The surface this binder covers is a shallow patch on L-dopachrome isomerase from the mite group Psoroptidia. Two helices supply most of it, and a short loop runs along one edge. The patch is mixed in character: a few greasy side chains sit among small serines, a threonine and a glycine, and several lysines and arginines ring them with positive charge.

The target sequence is: MPLLQIFTNISRQEIPKNFGPTLASVLIGSLRNKPIESISIQITSDQYISLGSNDDEPSAIVYLRSIGSMDLDDNRKTVRSVTDFIHSKIGIKTDNIRMVLQNHSIDTIGKGGILACDSLK

The binder is a 65-residue helical miniprotein, and it starts as: GIEEFTEMIYEMDDDELNEFYIKLIIYLDDHDLLDGVGIKSYDFKSDEEFRAAIEKMAEIALENQ

Modelled complex:
Amino acid sequence: MPLLQIFTNISRQEIPKNFGPTLASVLIGSLRNKPIESISIQITSDQYISLGSNDDEPSAIVYLRSIGSMDLDDNRKTVRSVTDFIHSKIGIKTDNIRMVLQNHSIDTIGKGGILACDSLK
Amino acid sequence: GIEEFTEMIYEMDDDELNEFYIKLIIYLDDHDLLDGVGIKSYDFKSDEEFRAAIEKMAEIALENQ
Repeated sequence: MPLLQIFTNISRQEIPKNFGPTLASVLIGSLRNKPIESISIQITSDQYISLGSNDDEPSAIVYLRSIGSMDLDDNRKTVRSVTDFIHSKIGIKTDNIRMVLQNHSIDTIGKGGILACDSLK
Repeated sequence: GIEEFTEMIYEMDDDELNEFYIKLIIYLDDHDLLDGVGIKSYDFKSDEEFRAAIEKMAEIALENQ
């Protein structure tokens, strides 16, 4: 159950139609064995962001949480893919896109009131 | 043609393939073709499945030109 959160100072109206579903299509290229329906995407617009002393350029802070599919080679592809997609679709310079990737165990992610570890039973 | 793309895709390393995939997704989305690709049927369990999906997407992109 990959969960992607994007926080950006871009306005809501600058976010293209289908941005989330299309980004989910990007993610399954590097998050192998994850069906697109398992991917949740949240984008929060109109935020204040400073990257060092820079607070007046378009920017994004990105968090991806997933159970597995996050070894080093996976993460190299995922970071590049998400960064390039955000740059291409909403024009944020790649240097202004910061991303954190966090691999979770099956006992720390839930859906529908049930932990992932309990869904396997 | 299609045959030339198949040979090109076969020879790509993992980094090149990932970059090509992203460009294809963006192109298909920009032309409102992504829904028709059947992306929901893919979960890419193998490199063979990933390359086959990319070949199909490239074919659809070429037909749009």

Every structure and every binding outcome below is computed, so none of it should be read as an experimental finding.

The binder lays its second helix across the target. Tyr21 reaches the target's Ser25, Val26 and Gly29, while Ile22 and Ile25 lie against Val26 and Ile26 meets Phe85. Acidic residues face the basic rim: Glu19 pairs with the target's Arg80, and Asp29 and Asp30 pair with Lys89. Further along, the binder's Ile39, Phe44 and Phe50 cover the target's Ile28, Gly29 and Arg32, and Asp47 forms a salt bridge with Arg32. Each mutant below changes the best design so far, called the template.

The first mutant carries leucine 34 to arginine. Leu34 sits on the binder's third helix and rests against the target's Thr22. The mutant shows poorer predicted binding, so the template stays as it is. Arg34 still touches Thr22 and adds a hydrogen bond to the target's Asn18, so lost contact doesn't explain the drop. Perhaps a long, charged chain simply suits this spot less well than leucine.

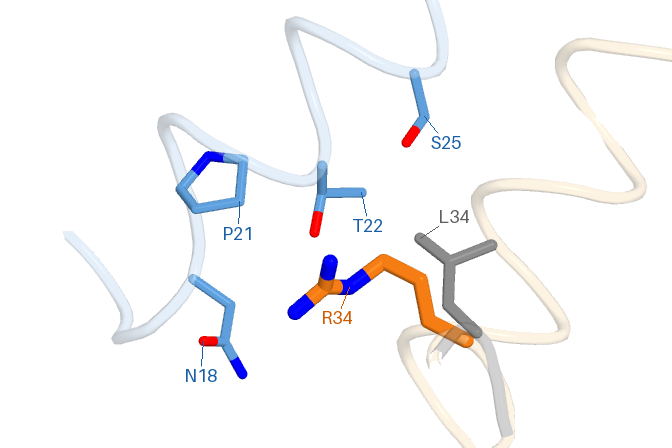
Leucine 34 to arginine, with the old side chain gray, the new one orange and the target's Asn18, Pro21, Thr22 and Ser25 blue. Dashes in these pictures mark polar contacts in a single prediction; the text goes by what most predictions agree on, which may be fewer bonds.

Next come three replacements together on helix 2: aspartate 14 to asparagine, isoleucine 25 to proline and isoleucine 26 to leucine. Asp14 only grazes the target's Lys77, Ile25 lies against Ser25 and Val26, and Ile26 covers Phe85. Swap in all three and the model predicts a much weaker binder; the template is kept. The predicted placement is too uncertain for any new contacts to be read. Proline fits poorly in the middle of a helix and may be part of the trouble, but the replacements are not separated here.

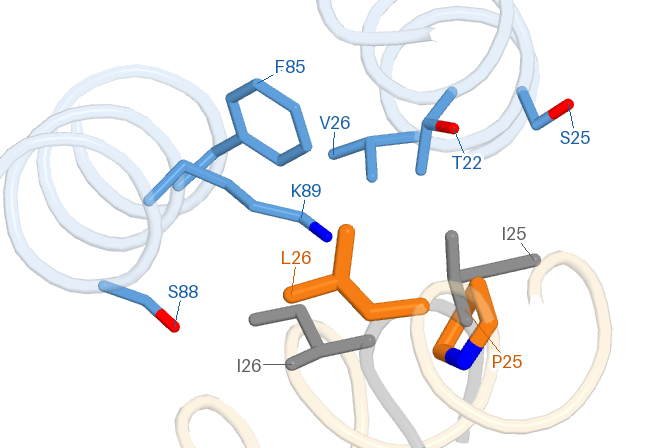
Isoleucine 25 to proline and isoleucine 26 to leucine, near the target's Thr22, Ser25, Val26, Phe85, Ser88 and Lys89.

Another triple mutant combines asparagine 18 to tyrosine, tyrosine 42 to isoleucine and aspartate 43 to lysine. Asn18 lies on the target's Lys77 and hydrogen-bonds to Ser81, Tyr42 lightly touches Ile28, and Asp43 sits against Asn33. From what the model says, the trio likely diminishes binding severely, and the template remains. Again the pose can't be trusted for contacts. Lysine 43 does bring positive charge towards an already basic edge, which may count against it, though its share can't be isolated.

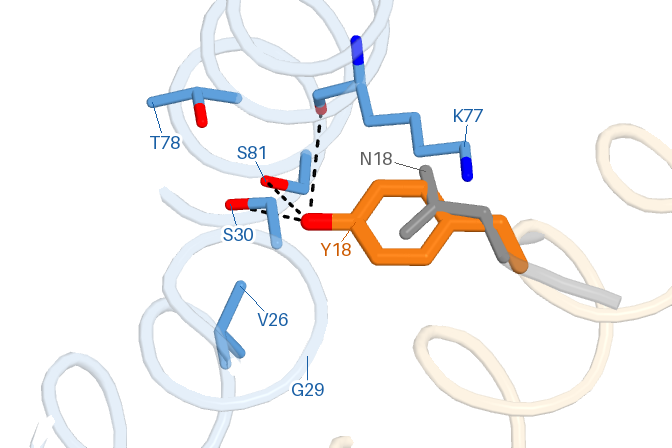
Asparagine 18 to tyrosine, near the target's Val26, Gly29, Ser30, Lys77, Thr78 and Ser81.

Now isoleucine 22 to threonine, a single replacement in the middle of helix 2. Ile22 rests on the target's Val26 and Ser81. What follows for binding is a predicted enhancement, and Thr22 is carried forward in the template. The threonine keeps both neighbors, while the binder's Ile26 gains contact with the target's Ser88. Some contacts elsewhere disappear, including Asn18's hydrogen bond to Ser81. A plausible reason for the gain is that a smaller, partly polar side chain suits a spot shared by a valine and a serine.

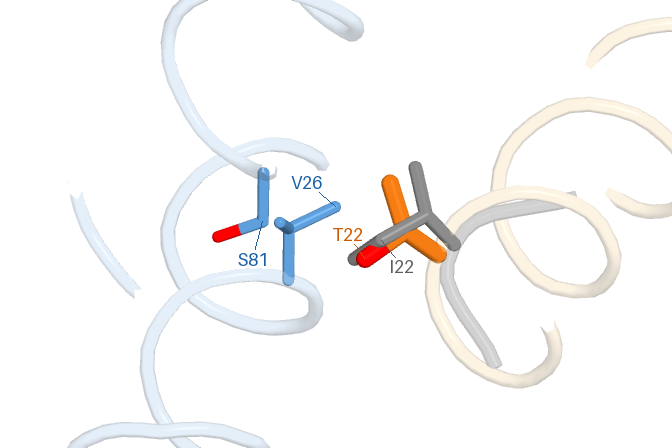
Isoleucine 22 to threonine, beside the target's Val26 and Ser81.

The next mutant has lysine 45 to aspartate, in the loop before the binder's last helix. In the template, Lys45 makes no lasting contact with the target. The mutant shows essentially unchanged predicted binding, and the template stands. Asp45 only grazes the target's Asn33, so reversing the charge here probably has little to act on.

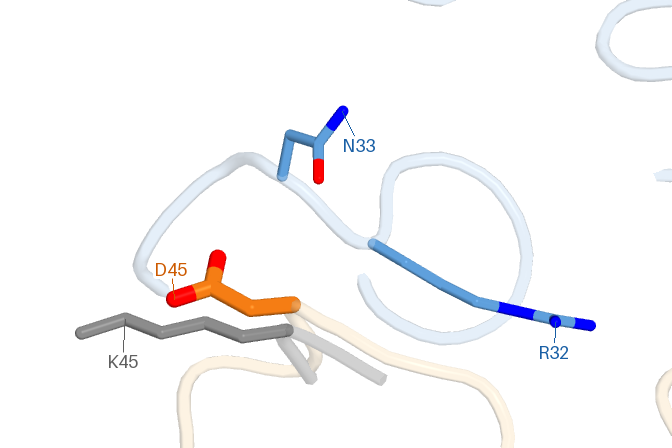
Lysine 45 to aspartate, near the target's Arg32 and Asn33.

Aspartate 29 to serine tests a busier position on helix 2. Asp29 hydrogen-bonds to the target's Thr22, lies against it, and forms a salt bridge with Lys89. Swap in serine and the binder is predicted to bind just like the template, which is retained. Ser29 gives up the Thr22 contacts and the salt bridge but hydrogen-bonds to Lys89. That surviving polar link may be enough to make up for the lost charge.

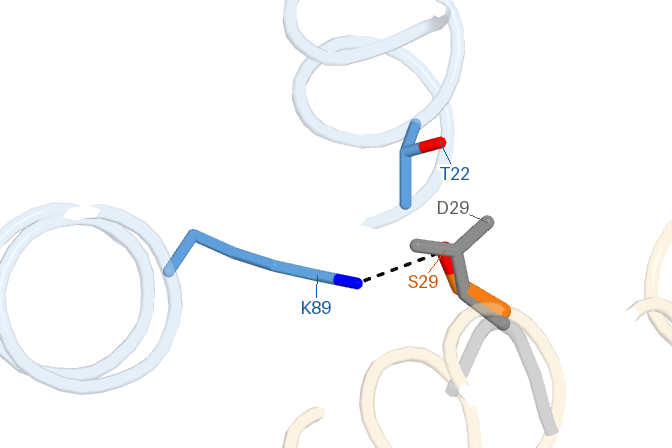
Aspartate 29 to serine, facing the target's Thr22 and Lys89.

Aspartate 14 to glutamate keeps the charge and lengthens the side chain. In the template, Asp14 forms salt bridges with both the target's Arg32 and Lys77. From what the model says, the replacement likely has no effect on binding, so nothing is carried forward. Glu14 holds on to Lys77 but lets go of Arg32, and the binder's Phe44 also loses its contact with Arg32. Keeping the negative charge beside Lys77 may be what matters more.

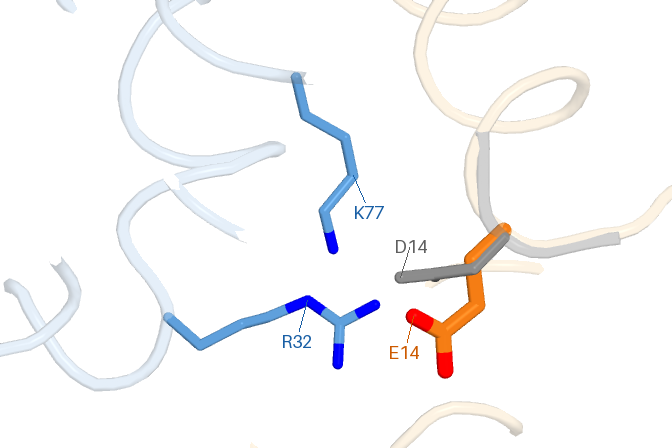
Aspartate 14 to glutamate, between the target's Arg32 and Lys77.

Aspartate 47 to leucine removes a charge at the start of the last helix, where Asp47 pairs with the target's Arg32. What follows for binding is no net effect, as predicted, and the template keeps its aspartate. Leu47 merely skims Arg32, and Asp14 also loses its packing against Lys77. The inference is that this salt bridge, at the edge of the interface, contributes little.

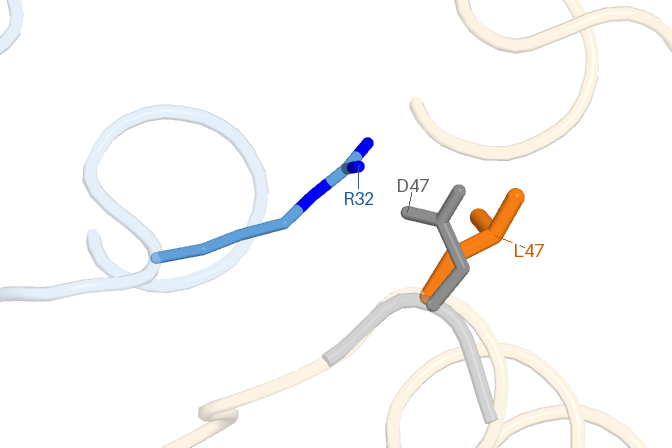
Aspartate 47 to leucine, beside the target's Arg32.

Position 45 returns with lysine 45 to asparagine, a neutral side chain in place of one that has no lasting partner on the target. The mutant shows about the same predicted binding as the template, which stays. Asn45 just grazes the target's Asn33, much as aspartate does. Positive, negative or neutral, the side chain here seems to matter little.

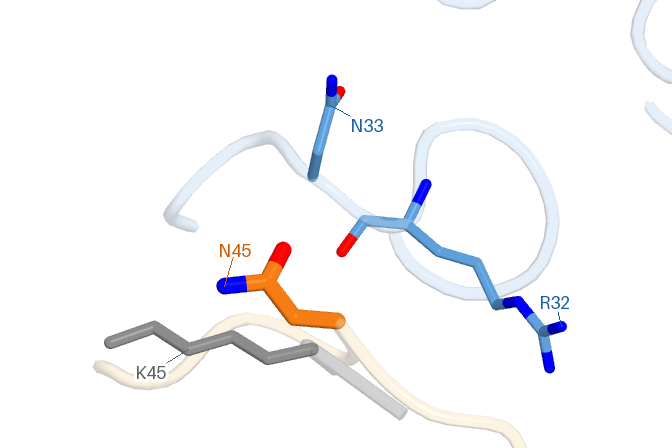
Lysine 45 to asparagine, near the target's Arg32 and Asn33.

Leucine 62 to glutamate lies far along the last helix, where the leucine doesn't reach the target. Swap it in and the binder is predicted to perform just like the template, which is unchanged. Glu62 has no target contact either. Phe44 loses its packing against the target's Arg32, yet with no predicted cost. The simplest inference is that position 62 is too remote to matter directly.

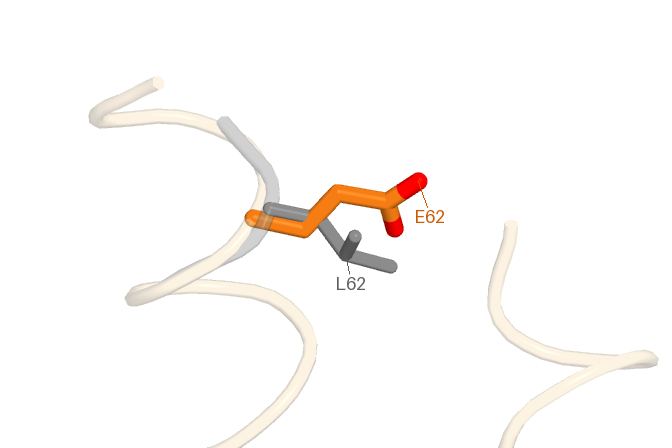
Leucine 62 to glutamate, with no target residue close enough to be drawn.

Asparagine 18 to aspartate adds a negative charge to helix 2. Asn18's side chain hydrogen-bonds to the backbone of the target's Lys77 and rests on that residue. From what the model says, the replacement likely has no effect on binding, and the template keeps asparagine. Asp18 stays against Lys77 and forms a salt bridge with Arg80, but the binder's Glu19 loses its own salt bridge with Arg80. The two changes plausibly cancel.

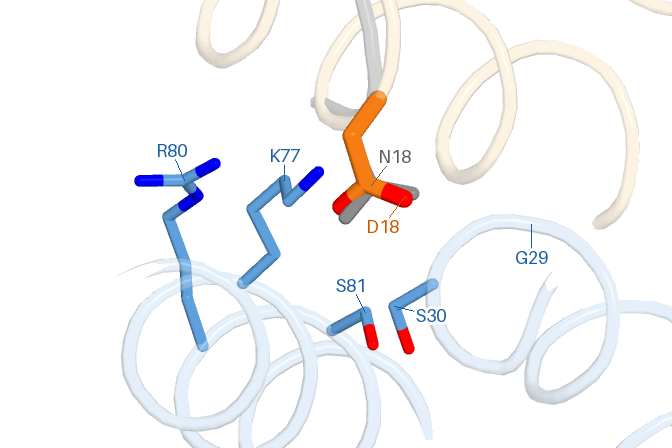
Asparagine 18 to aspartate, near the target's Gly29, Ser30, Lys77, Arg80 and Ser81.

Three helix 2 replacements now come together: aspartate 14 to serine, glutamate 19 to aspartate and tyrosine 21 to alanine. Asp14 pairs with the target's Arg32 and Lys77, and Glu19 with Arg80. Tyr21 lies over Ser25, Val26 and Gly29, and its side chain hydrogen-bonds to the backbone of Ser25. What follows for binding is a predicted impairment, and the template holds. Ser14 keeps a hydrogen bond to Lys77 and Asp19 keeps the salt bridge to Arg80, but Ala21 no longer reaches the target. That loss is a natural suspect, not an isolated cause.

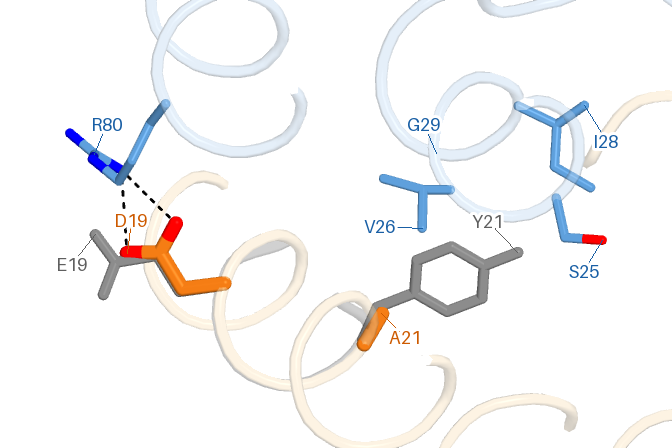
Tyrosine 21 to alanine and glutamate 19 to aspartate, near the target's Ser25, Val26, Ile28, Gly29 and Arg80.

Lysine 40 to glutamate reverses a charge in the loop after helix 3, where Lys40 lightly touches the target's Ile36 and Glu37. The mutant shows better predicted binding, and Glu40 joins the template. The new side chain makes only slight contact with Ile36, while the backbone of the binder's Phe44 gains a hydrogen bond to Arg32. The contacts at position 40 don't explain the gain; an acid may simply suit the target's largely basic surroundings better.

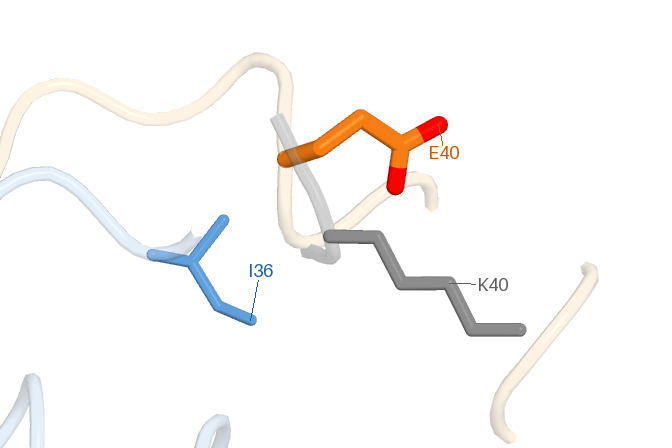
Lysine 40 to glutamate, beside the target's Ile36.

Leucine 34 to isoleucine revisits the spot against the target's Thr22, this time with a side chain of the same size and greasiness but a different shape. Swap it in and the model predicts a weaker binder, so leucine stays in the template. Ile34 loses touch with Thr22. Phe44's backbone also trades its hydrogen bond to Arg32 for one with the backbone of Asn33. With arginine faring poorly too, the spot seems to favor leucine's particular shape, not just any greasy side chain.

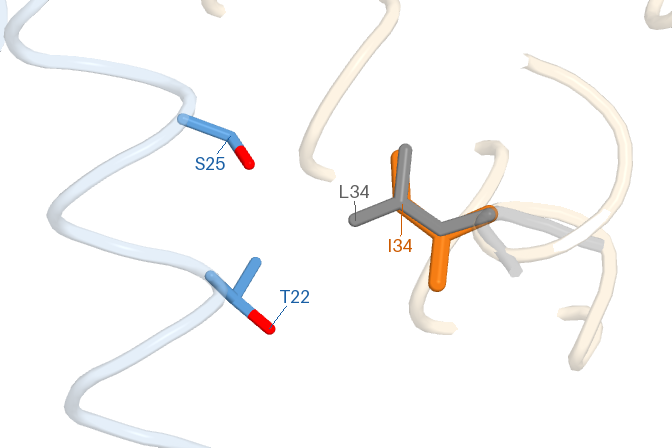
Leucine 34 to isoleucine, near the target's Thr22 and Ser25.

The next mutant joins glutamate 19 to aspartate, isoleucine 25 to valine and serine 41 to glutamine. In the current template, Glu19 only skims the target's Arg80, Ile25 lies on Ser25 and Val26, and Ser41 has no lasting contact. From what the model says, the trio likely enhances binding, and all three enter the template. Asp19 settles against Arg80 with a salt bridge, despite the target's acidic Asp84 nearby. Val25 keeps Val26 but leaves Ser25, and Gln41 still contacts nothing. The firmer charge pairing may help, but the credit can't be divided.

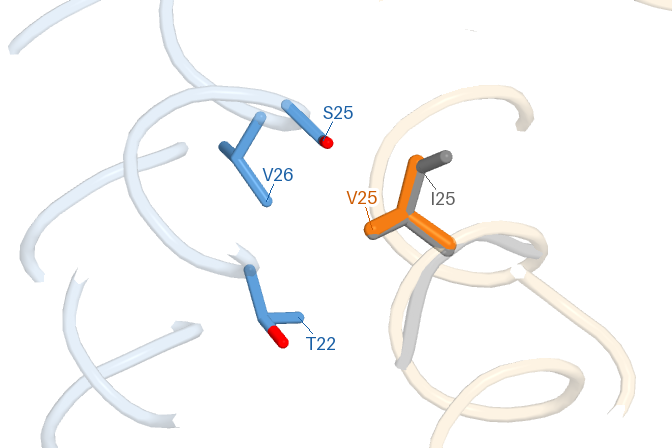
Isoleucine 25 to valine, near the target's Thr22, Ser25 and Val26.

Tyrosine 21 to aspartate now stands alone. Tyr21 still covers the target's Ser25, Val26 and Gly29 and hydrogen-bonds to the backbone of Ser25. What follows for binding is a predicted impairment, so the tyrosine is kept. Asp21 only brushes Val26 and Gly29, and a new Phe44 contact with Gly29 does not make up for it. Like alanine, aspartate lacks the broad aromatic ring that probably suits this patch.

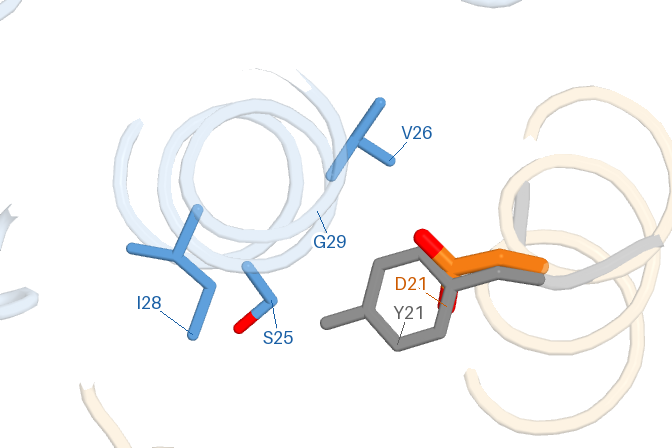
Tyrosine 21 to aspartate, near the target's Ser25, Val26, Ile28 and Gly29.

Phenylalanine 44 to serine strips a ring from the binder's loop. Phe44 covers the target's Ile28 and Arg32, and its backbone hydrogen-bonds to Arg32. The mutant shows poorer predicted binding, and the template keeps phenylalanine. Ser44 shifts to Asn33, while Asp43 picks up Ile28 and a hydrogen bond to the backbone of Ile36. These gains don't compensate, probably because a small polar side chain can't replace the greasy cover over Ile28.

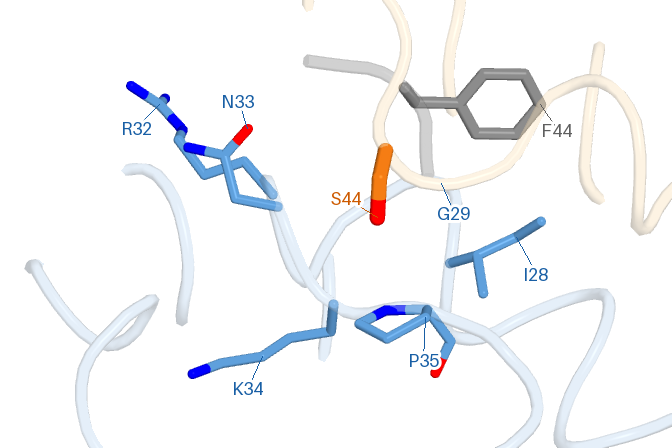
Phenylalanine 44 to serine, near the target's Ile28, Gly29, Arg32, Asn33, Lys34 and Pro35.

The best design overall is therefore the template with Asp19, Thr22, Val25, Glu40 and Gln41, predicted to bind far better than the start: GIEEFTEMIYEMDDDELNDFYTKLVIYLDDHDLLDGVGIEQYDFKSDEEFRAAIEKMAEIALENQ

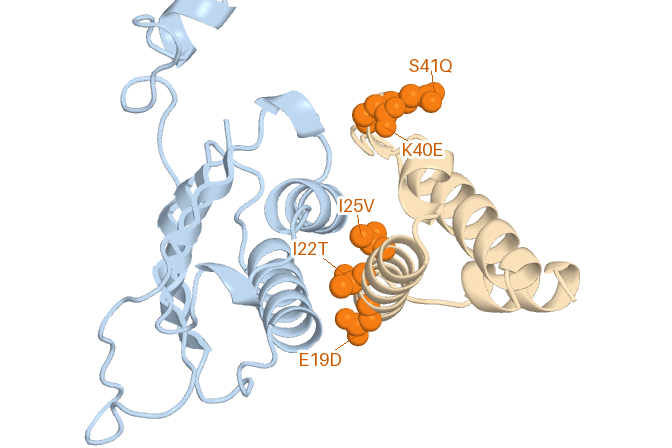
The whole final complex, target pale blue and binder pale orange, with the side chains that differ from the start as orange spheres.

What does this target want from a binder? The predictions favor a large aromatic at position 21, over the target's Ser25, Val26 and Gly29, and another at 44, over Ile28 and Arg32. They favor leucine at 34, where both a charged and a differently branched side chain fare worse. At 22, beside Val26 and Ser81, they prefer threonine to isoleucine, and in the final model Thr22 also hydrogen-bonds to Ser81.

Around this core, acids suit the basic rim, but not every salt bridge earns its place. Glutamate at 40 is favored over lysine, while positions 14, 18, 29 and 47 tolerate the single changes tried. Aspartate at 19 and valine at 25 belong to a favored combination, so their separate worth is open. Positions 45 and 62 look permissive.

The predictions advise against trimming the aromatics at 21 and 44 or replacing Leu34. Proline at 25 and lysine at 43 are also poor bets, though each was seen only in company.